Designing a minibinder against an acetyltransferase

An arginine stood out from one of the helices of this target, an acetyltransferase from Alphaproteobacteria. Beside that helix ran an exposed strand, and together they formed the site for a minibinder of 69 residues. All structures and outcomes here were computed, so every change in binding is a prediction and none is a measurement.

Target sequence: MTTTDSGLAVHRESPLGDDLVLLFQRHTADMHADTPPESIHMMPREALVAPGIDFFVLRDHGRPVAMGAIKRIDDSHAEIKSMHVLTEERGHGHSRRLLDAVIGHARAAGYQRISLETGPQPIFAAARGLYHRAGFAECGPFEGYEADPFSVFMTLQLTS

Starting binder: QEIIHSGIPEPGDEEFMVLVRDENGEWFFLFVITTPEHPMTRKEVRERLVEKYGKDNVKPPVLLPYYPN

The two are predicted to dock like this:
């Protein structure tokens, strides 16, 4: 169900929706800019339908403007994946709205900690700033990740 | 009179994030903007959403900090 009536909302959705193609195309392009293929940890769109993954879309009067996902690591820890805001929609607070909603869903699901992997490249500087302002701190590699010059790992404790 | 989601917040606006359950039983986050011309407290925002969605389908609103980017 779209949220045209509610204006600006974040819903859990299937990543396979026809109107999400642009978001995934742009996310893929950003991951491949200046990052060697062997250092890319992006999940393909089809893999986001797996058990333990919740996919979310921020819609502005029904129009998809941003996406993100939560992937379960264990009962207490989840990973944020596939965060993207369309370039033309930046500067309007949408990245923070989506992030706050994803964190809200993670709290509601009972997770105690949420972590992410991003990059040190200039294209990801806005994302790193966003996560820092939201309270994330840099950390070492988690759950199967290895140290990589193209990876920055960050984590947030969700317990009060 | 209705709860207004006016799109992109401007300086002076307040924004609430509210967990709401729709007719299908699905929980989602709704973003509600109040303006200096039509100010609402957290309690008033909740009361308006309760009118639309029902008391058991609206969680307490969270006031979001202003982030210009």
């Amino acid at each position: 169900m779209t949220t045209t009536d509610s204006g600006l909302a974040v819903h859990r959705e299937s990543p396979l929706g026809d109107d999400l193609v642009l978001l995934f195309q742009r996310h893929t392009a950003d991951m491949h800019a200046d990052t060697p293929p062997e250092s890319i940890h992006m999940m393909p769109r089809e893999a986001l339908v797996a058990p333990g993954i919740d996919f979310f879309v921020l819609r502005d009067h029904g129009r998809p403007v941003a996406m993100g996902a939560i992937k379960r690591i264990d009962d207490s820890h989840a990973e944020i994946k596939s965060m993207h805001v369309l370039t033309e929609e930046r500067g309007h607070g949408h990245s923070r709205r989506l992030l706050d909603a994803v964190i809200g869903h993670a709290r509601a699901a009972g997770y105690q900690r949420i972590s992410l992997e991003t990059g040190p490249q200039p294209i990801f500087a806005a994302a790193r700033g966003l996560y820092h302002r939201a309270g994330f701190a840099e950390c070492g590699p988690f759950e199967g990740y290895e140290a990589d010059p193209f990876s920055v790992f960050m984590t947030l404790q969700l317990t009060s | 009179q209705e709860i207004i989601h006016s799109g992109i917040p401007e300086p002076g606006d307040e924004e609430f994030m509210v967990l709401v359950r729709d007719e299908n039983g699905e929980w989602f986050f709704l973003f509600v903007i109040t303006t200096p011309e039509h100010p609402m407290t957290r309690k008033e925002v909740r009361e308006r959403l309760v009118e639309k969605y029902g008391k058991d389908n609206v969680k307490p609103p969270v006031l979001l900090p202003y982030y210009p980017n």

The arginine was the target's Arg97, and it formed a salt bridge with Glu15 on the binder's first strand. Nearby, the binder's Met17 lay against the same helix. The binder's second strand paired with the target's strand, with Phe29 and Phe31 making backbone hydrogen bonds to the target's Val10 and Leu8, respectively. Each variant carried mutations in the binder and was compared with the incumbent, the best design up to that point.

The first variant changed asparagine 69 to aspartate, and it was predicted to strengthen binding. At the binder's C-terminus, the asparagine had only grazed the target's Arg133. The aspartate settled against the target's Gly93 and hydrogen bonded to its backbone, perhaps anchoring the tail. Meanwhile, a hydrogen bond to the target's Arg96 passed from the binder's Tyr67 to the backbone of its Pro65. This variant became the incumbent.

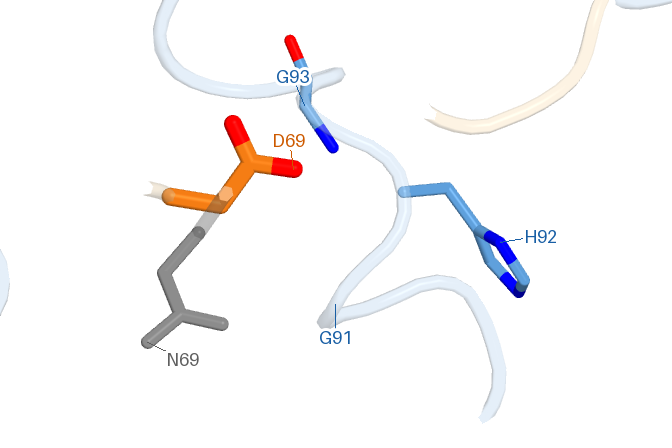
Asparagine 69 to aspartate near the target's Gly91, His92 and Gly93, with the old side chain in gray, the new one in orange and target residues in blue. Only one of the repeated predictions is pictured each time, with dashes for its possible hydrogen bonds; a bond that most other predictions lack is treated as absent in the text.

With glutamate 15 changed to tryptophan, predicted affinity decreased. The indole rested on the target's Leu8 and Arg97, but the salt bridge was gone, as was the hydrogen bond from the binder's Pro65. Extra packing seemed a poor trade for a negative charge facing an arginine.

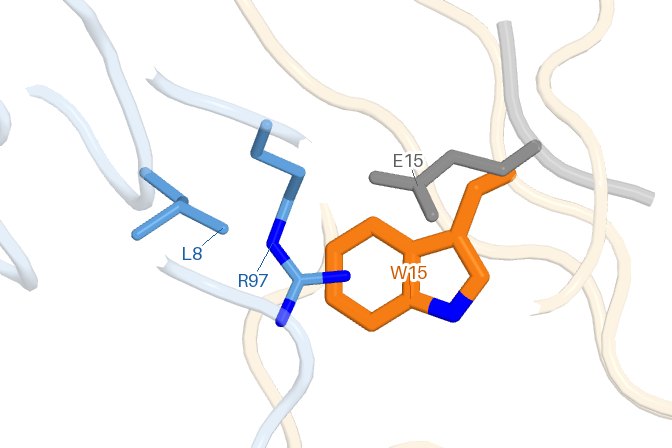
Glutamate 15 to tryptophan, with the target's Leu8 and Arg97.

Phenylalanine 28 to leucine, on the second strand, was predicted to destabilize the complex. The ring had covered the target's Ala9 and His11, whereas leucine reached only His11. Further along, the binder's Phe31 lost its backbone bond to the target's Leu8, suggesting that a flat ring at 28 helped keep the strands together.

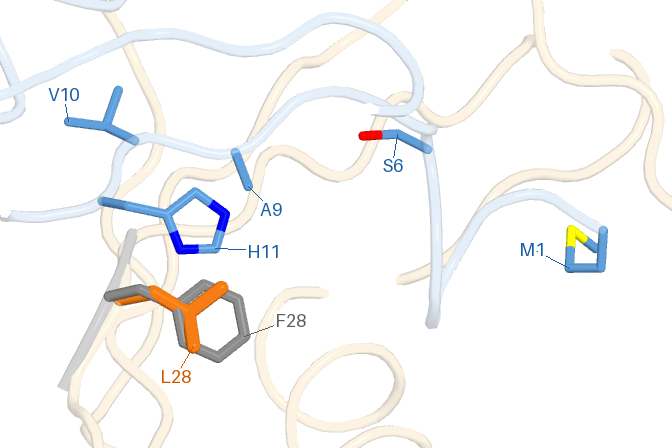
Phenylalanine 28 to leucine, with the target's Ala9, Val10 and His11.

The modelled interaction also got weaker when methionine 17 became phenylalanine. Both side chains lay on the target's Asp100 and Ala101, but the binder's Leu64 now lost touch with Asp100 and its Pro65 bond disappeared. A rigid ring may have crowded a space that flexible methionine could share with the neighboring loop.

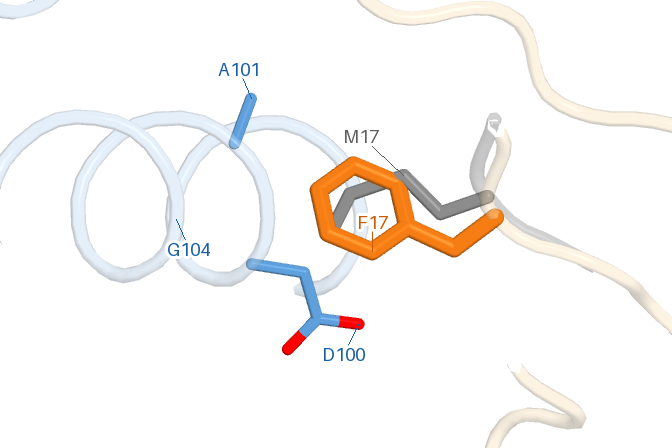
Methionine 17 to phenylalanine, with the target's Asp100, Ala101 and Gly104.

Glutamate 23 to lysine, paired with phenylalanine 28 to tyrosine, left predicted affinity about the same. Position 23, in a loop, had no lasting target contact either way, and tyrosine preserved the packing on the target's Ala9 and His11. The binder's Ile4 picked up the target's Thr3 and Thr4, while the Pro65 bond was lost. The incumbent stayed.

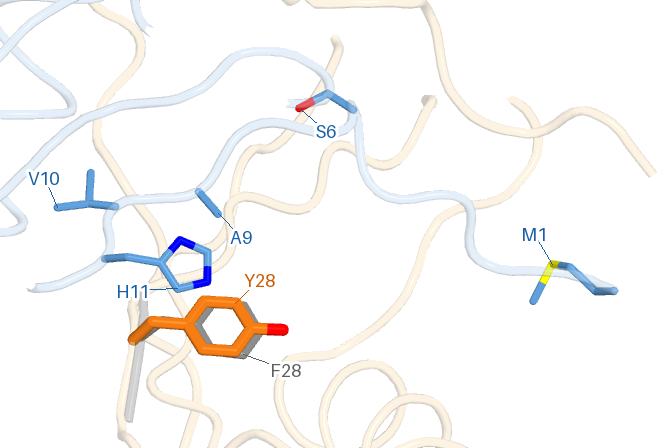
Phenylalanine 28 to tyrosine, with the target's Ala9, Val10 and His11.

Changing phenylalanine 31 to leucine was expected to give a much weaker binder. Leucine kept the backbone bond and the packing on the target's Leu8 and Arg97, but no longer reached Val10. The binder shifted, and a new salt bridge from its Lys52 to the target's Asp5 did not compensate. The full ring was probably needed to fill the space between target strand and helix.

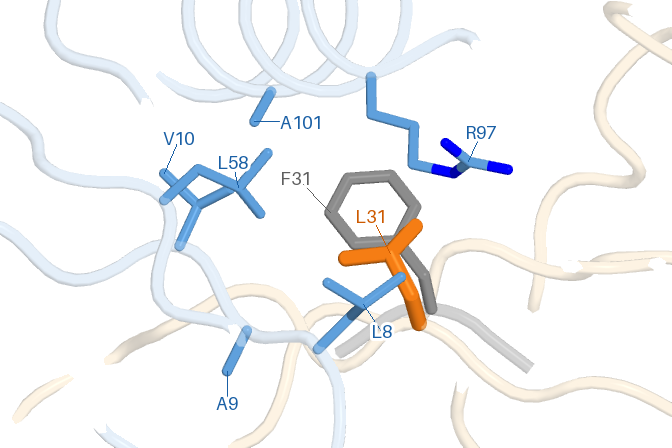
Phenylalanine 31 to leucine, with the target's Leu8, Val10, Leu58 and Arg97.

Phenylalanine 31 to histidine, together with proline 65 to alanine, was predicted to weaken binding greatly. No reliable bound arrangement emerged. Histidine put a smaller, polar ring where phenylalanine had met the target's Leu8 and Val10, and alanine may have loosened the loop beside the target's Arg96. Their effects could not be separated.

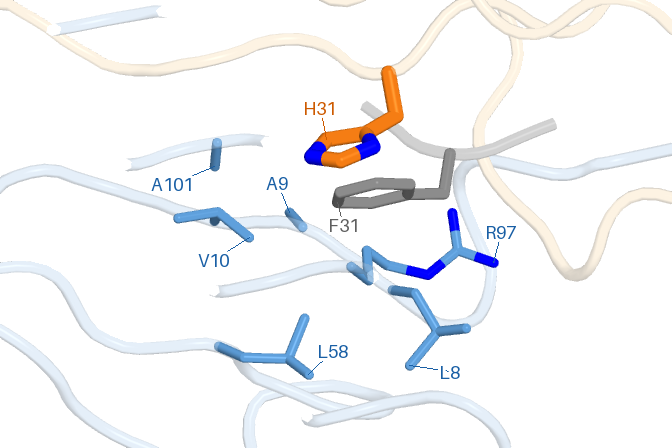
Phenylalanine 31 to histidine, with the target's Leu8, Val10, Leu58 and Arg97.

The next variant combined phenylalanine 29 to arginine with leucine 64 to glutamine, and predicted affinity fell steeply. The binder could not be placed with confidence. Phe29 had nestled among the target's Val10, Ala101, Gly104 and His105, an unlikely home for a long, charged side chain. Losing the leucine that lay on the target's Asp100 may also have contributed.

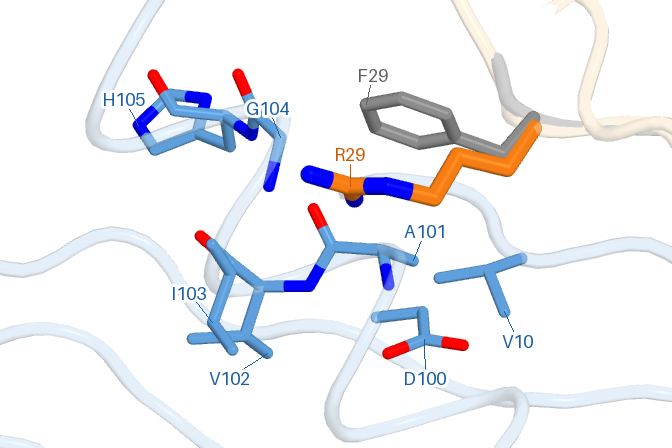
Phenylalanine 29 to arginine, laid onto the incumbent's pose, with the target's Val10, Ala101, Gly104 and His105.

Phenylalanine 28 to serine made the modelled interaction weaker. Serine hydrogen bonded to the target's His11 but, like leucine, left Ala9 uncovered. Broad coverage of the strand appeared to be worth more than a polar contact.

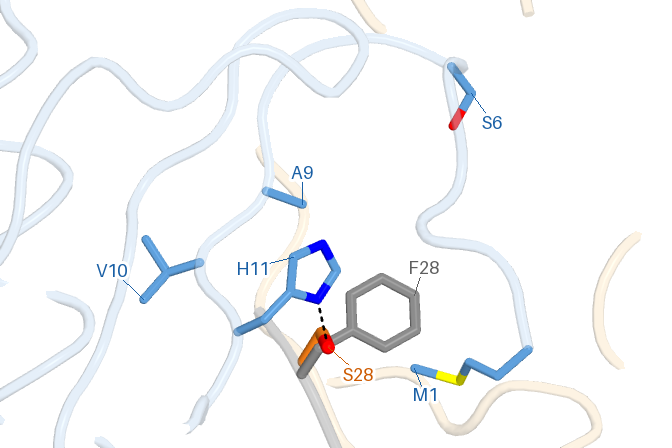
Phenylalanine 28 to serine, with the target's Ala9, Val10 and His11.

Asparagine 24 to isoleucine and tyrosine 53 to valine together left predicted binding essentially unchanged. Loop position 24 stayed clear of the target, while the valine, on the binder's helix, gained contact with the target's Met1 as the binder shifted. The Pro65 bond vanished again, suggesting that it was dispensable. Neither mutation was kept.

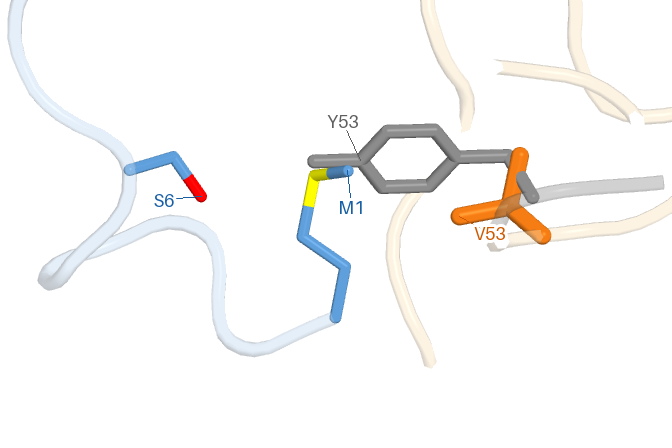
Tyrosine 53 to valine, with the target's Met1 and Ser6.

Methionine 17 to lysine, with phenylalanine 29 to histidine, was predicted to destabilize the complex severely. The binder's position on the target became uncertain. Both original side chains had rested on the target's Ala101, so making them polar together plausibly stripped the helix of its hydrophobic cover, though neither mutation could be blamed alone.

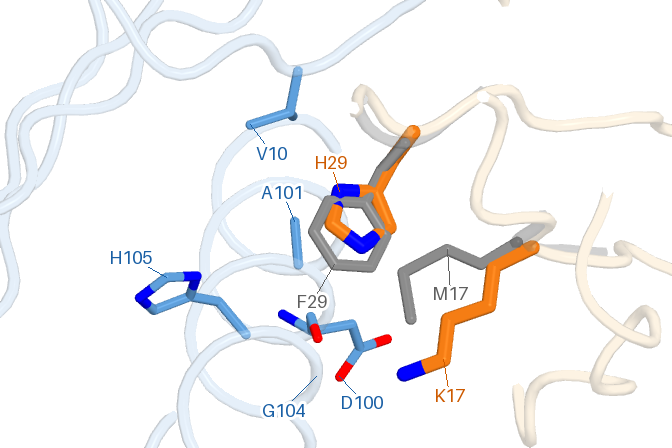
Phenylalanine 29 to histidine and methionine 17 to lysine, laid onto the incumbent's pose, with the target's Val10, Asp100, Ala101 and His105.

A variant with glutamate 15 to leucine and aspartate 22 to alanine, both on the first strand, was expected to be a far weaker binder. Leucine touched the target's Arg97 without pairing with its charge, and new contact between the binder's Phe31 and the target's Leu58 did not make up for it. This echoed the tryptophan result, although position 22, despite lacking a stable target contact, might have mattered through the binder's fold.

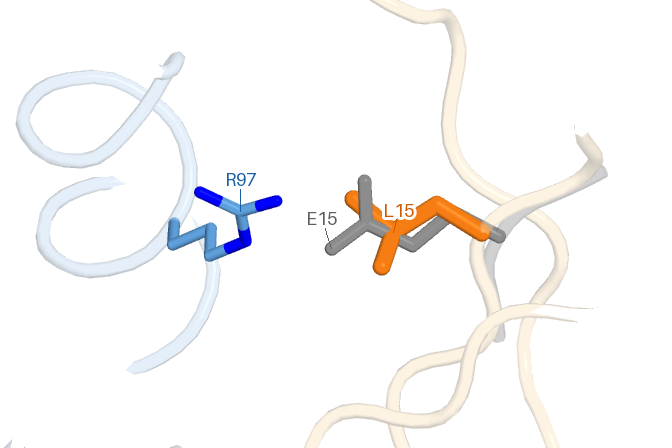
Glutamate 15 to leucine, with the target's Arg97.

Phenylalanine 29 to proline sharply decreased predicted affinity. No trustworthy complex was obtained, but the chemistry suggested why. Proline lacks the amide hydrogen used in strand pairing, so it threatened the backbone bond to the target's Val10 while also removing the ring from the helix.

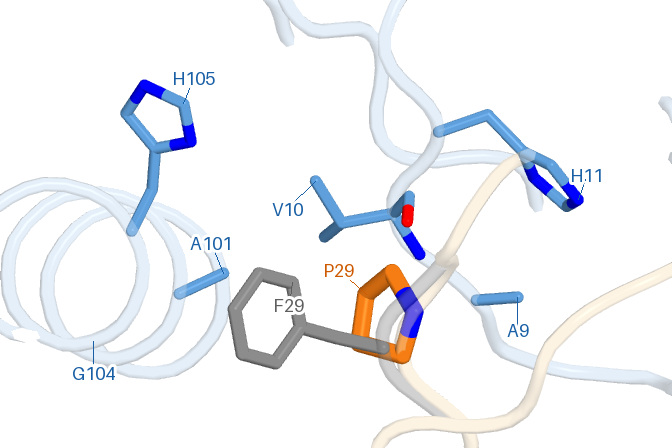
Phenylalanine 29 to proline, laid onto the incumbent's pose, with the target's Val10, Ala101, Gly104 and His105.

Histidine 5 to arginine, combined with glutamate 23 to lysine, was predicted to stabilize the complex. Neither loop position held a persistent target contact before or after, so the effect seemed indirect. The binder shifted, and its Ser6 now touched the target's Gly7 and hydrogen bonded to the backbone of the target's Leu8. The binder's Ile8 exchanged the target's Gly91 for His94. The contacts did not reveal which mutation caused this, and both were carried into the new incumbent.

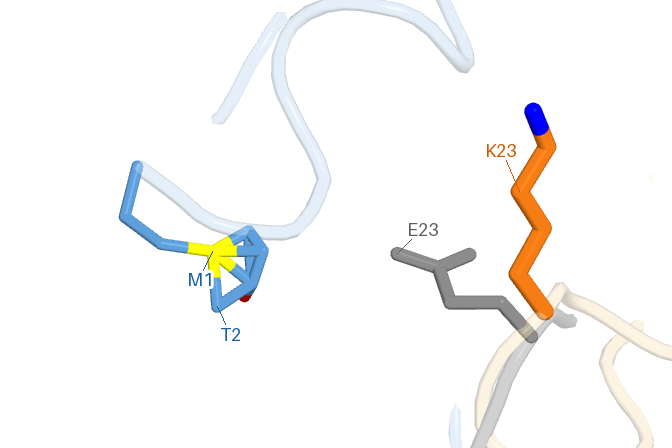
Glutamate 23 to lysine, with the target's Met1 and Thr2.

Glutamate 26 to lysine plus leucine 64 to threonine made little difference to predicted binding. The second strand lost the salt bridge from Glu26 to the target's Arg12, and loop position 64 went from resting on the target's Arg96 to merely brushing Asp100. Neither contact appeared essential, but the incumbent was retained.

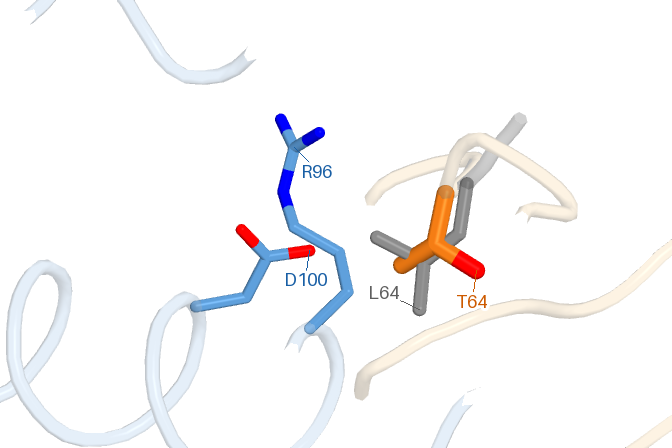
Leucine 64 to threonine, with the target's Arg96 and Asp100.

Isoleucine 8 to leucine, alongside methionine 17 to threonine, was predicted to weaken binding. In the N-terminal loop, leucine kept the target's His92 but lost His94, while threonine, probably too short, let go of the target's Asp100 and Ala101. The binder shifted and its Ser6 contacts disappeared, though its Ile4 found the target's N-terminal segment. Either mutation could have been responsible.

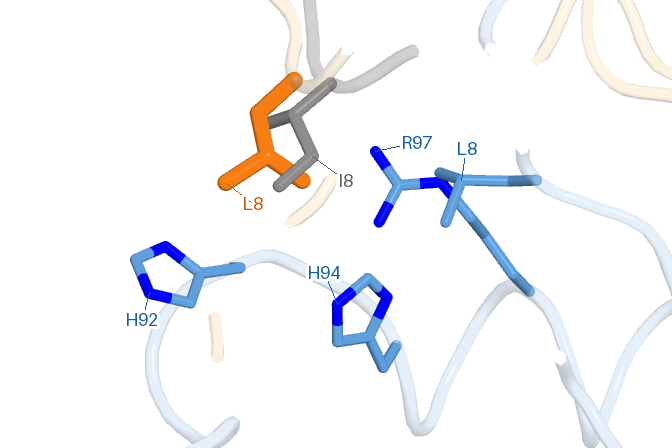
Isoleucine 8 to leucine, with the target's Leu8, His92, His94 and Arg97.

With phenylalanine 29 changed to glutamate, the modelled interaction got weaker. Glutamate preserved the backbone bond to the target's Val10, still touched Ala101 and His105, and hydrogen bonded to the histidine, which may have softened the loss. It no longer covered the target's Gly104, where the lack of a side chain presumably left room for a flat ring.

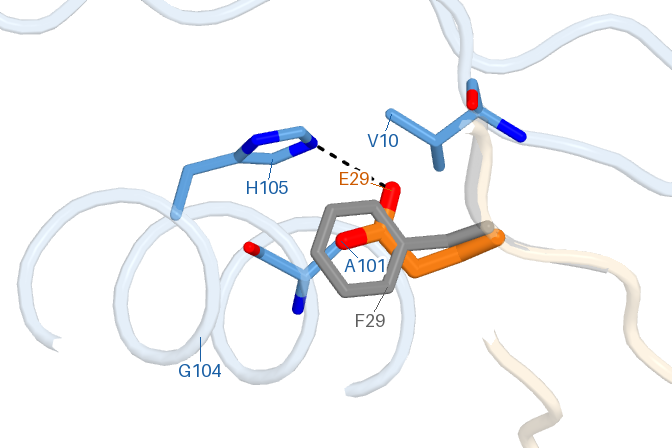
Phenylalanine 29 to glutamate, with the target's Val10, Ala101, Gly104 and His105.

The best design overall carried histidine 5 to arginine, glutamate 23 to lysine and asparagine 69 to aspartate. It was expected to be a much stronger binder than the starting design, and its interface was modelled with confidence, although none of the mutated residues was among its steady contacts.

Final binder: QEIIRSGIPEPGDEEFMVLVRDKNGEWFFLFVITTPEHPMTRKEVRERLVEKYGKDNVKPPVLLPYYPD

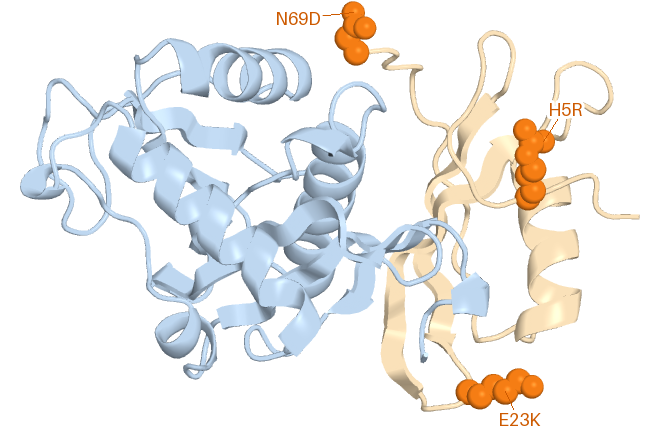
The final complex, with the target in pale blue, the binder in pale orange and side chains that differ from the start as orange spheres.

For this target, the predictions favored a binder strand paired with the target's Leu8 and Val10 and lined with aromatic rings. Phenylalanine at 31 lay between the target's strand and Arg97, phenylalanine at 29 covered the target's Ala101, Gly104 and His105, and phenylalanine or apparently tyrosine at 28 spanned its Ala9 and His11. They also favored glutamate at 15, which finally paired with both Arg96 and Arg97 of the target, and flexible methionine at 17 over its Asp100 and Ala101. The binder's Ser6 and Ile8 seemed to add support, while positions 24, 26, 53 and 64 looked more forgiving. The changes to avoid, by these predictions, were shrinking the rings, putting charge or proline at 29, placing a bulky ring at 17, and trading the negative charge at 15 for hydrophobic packing.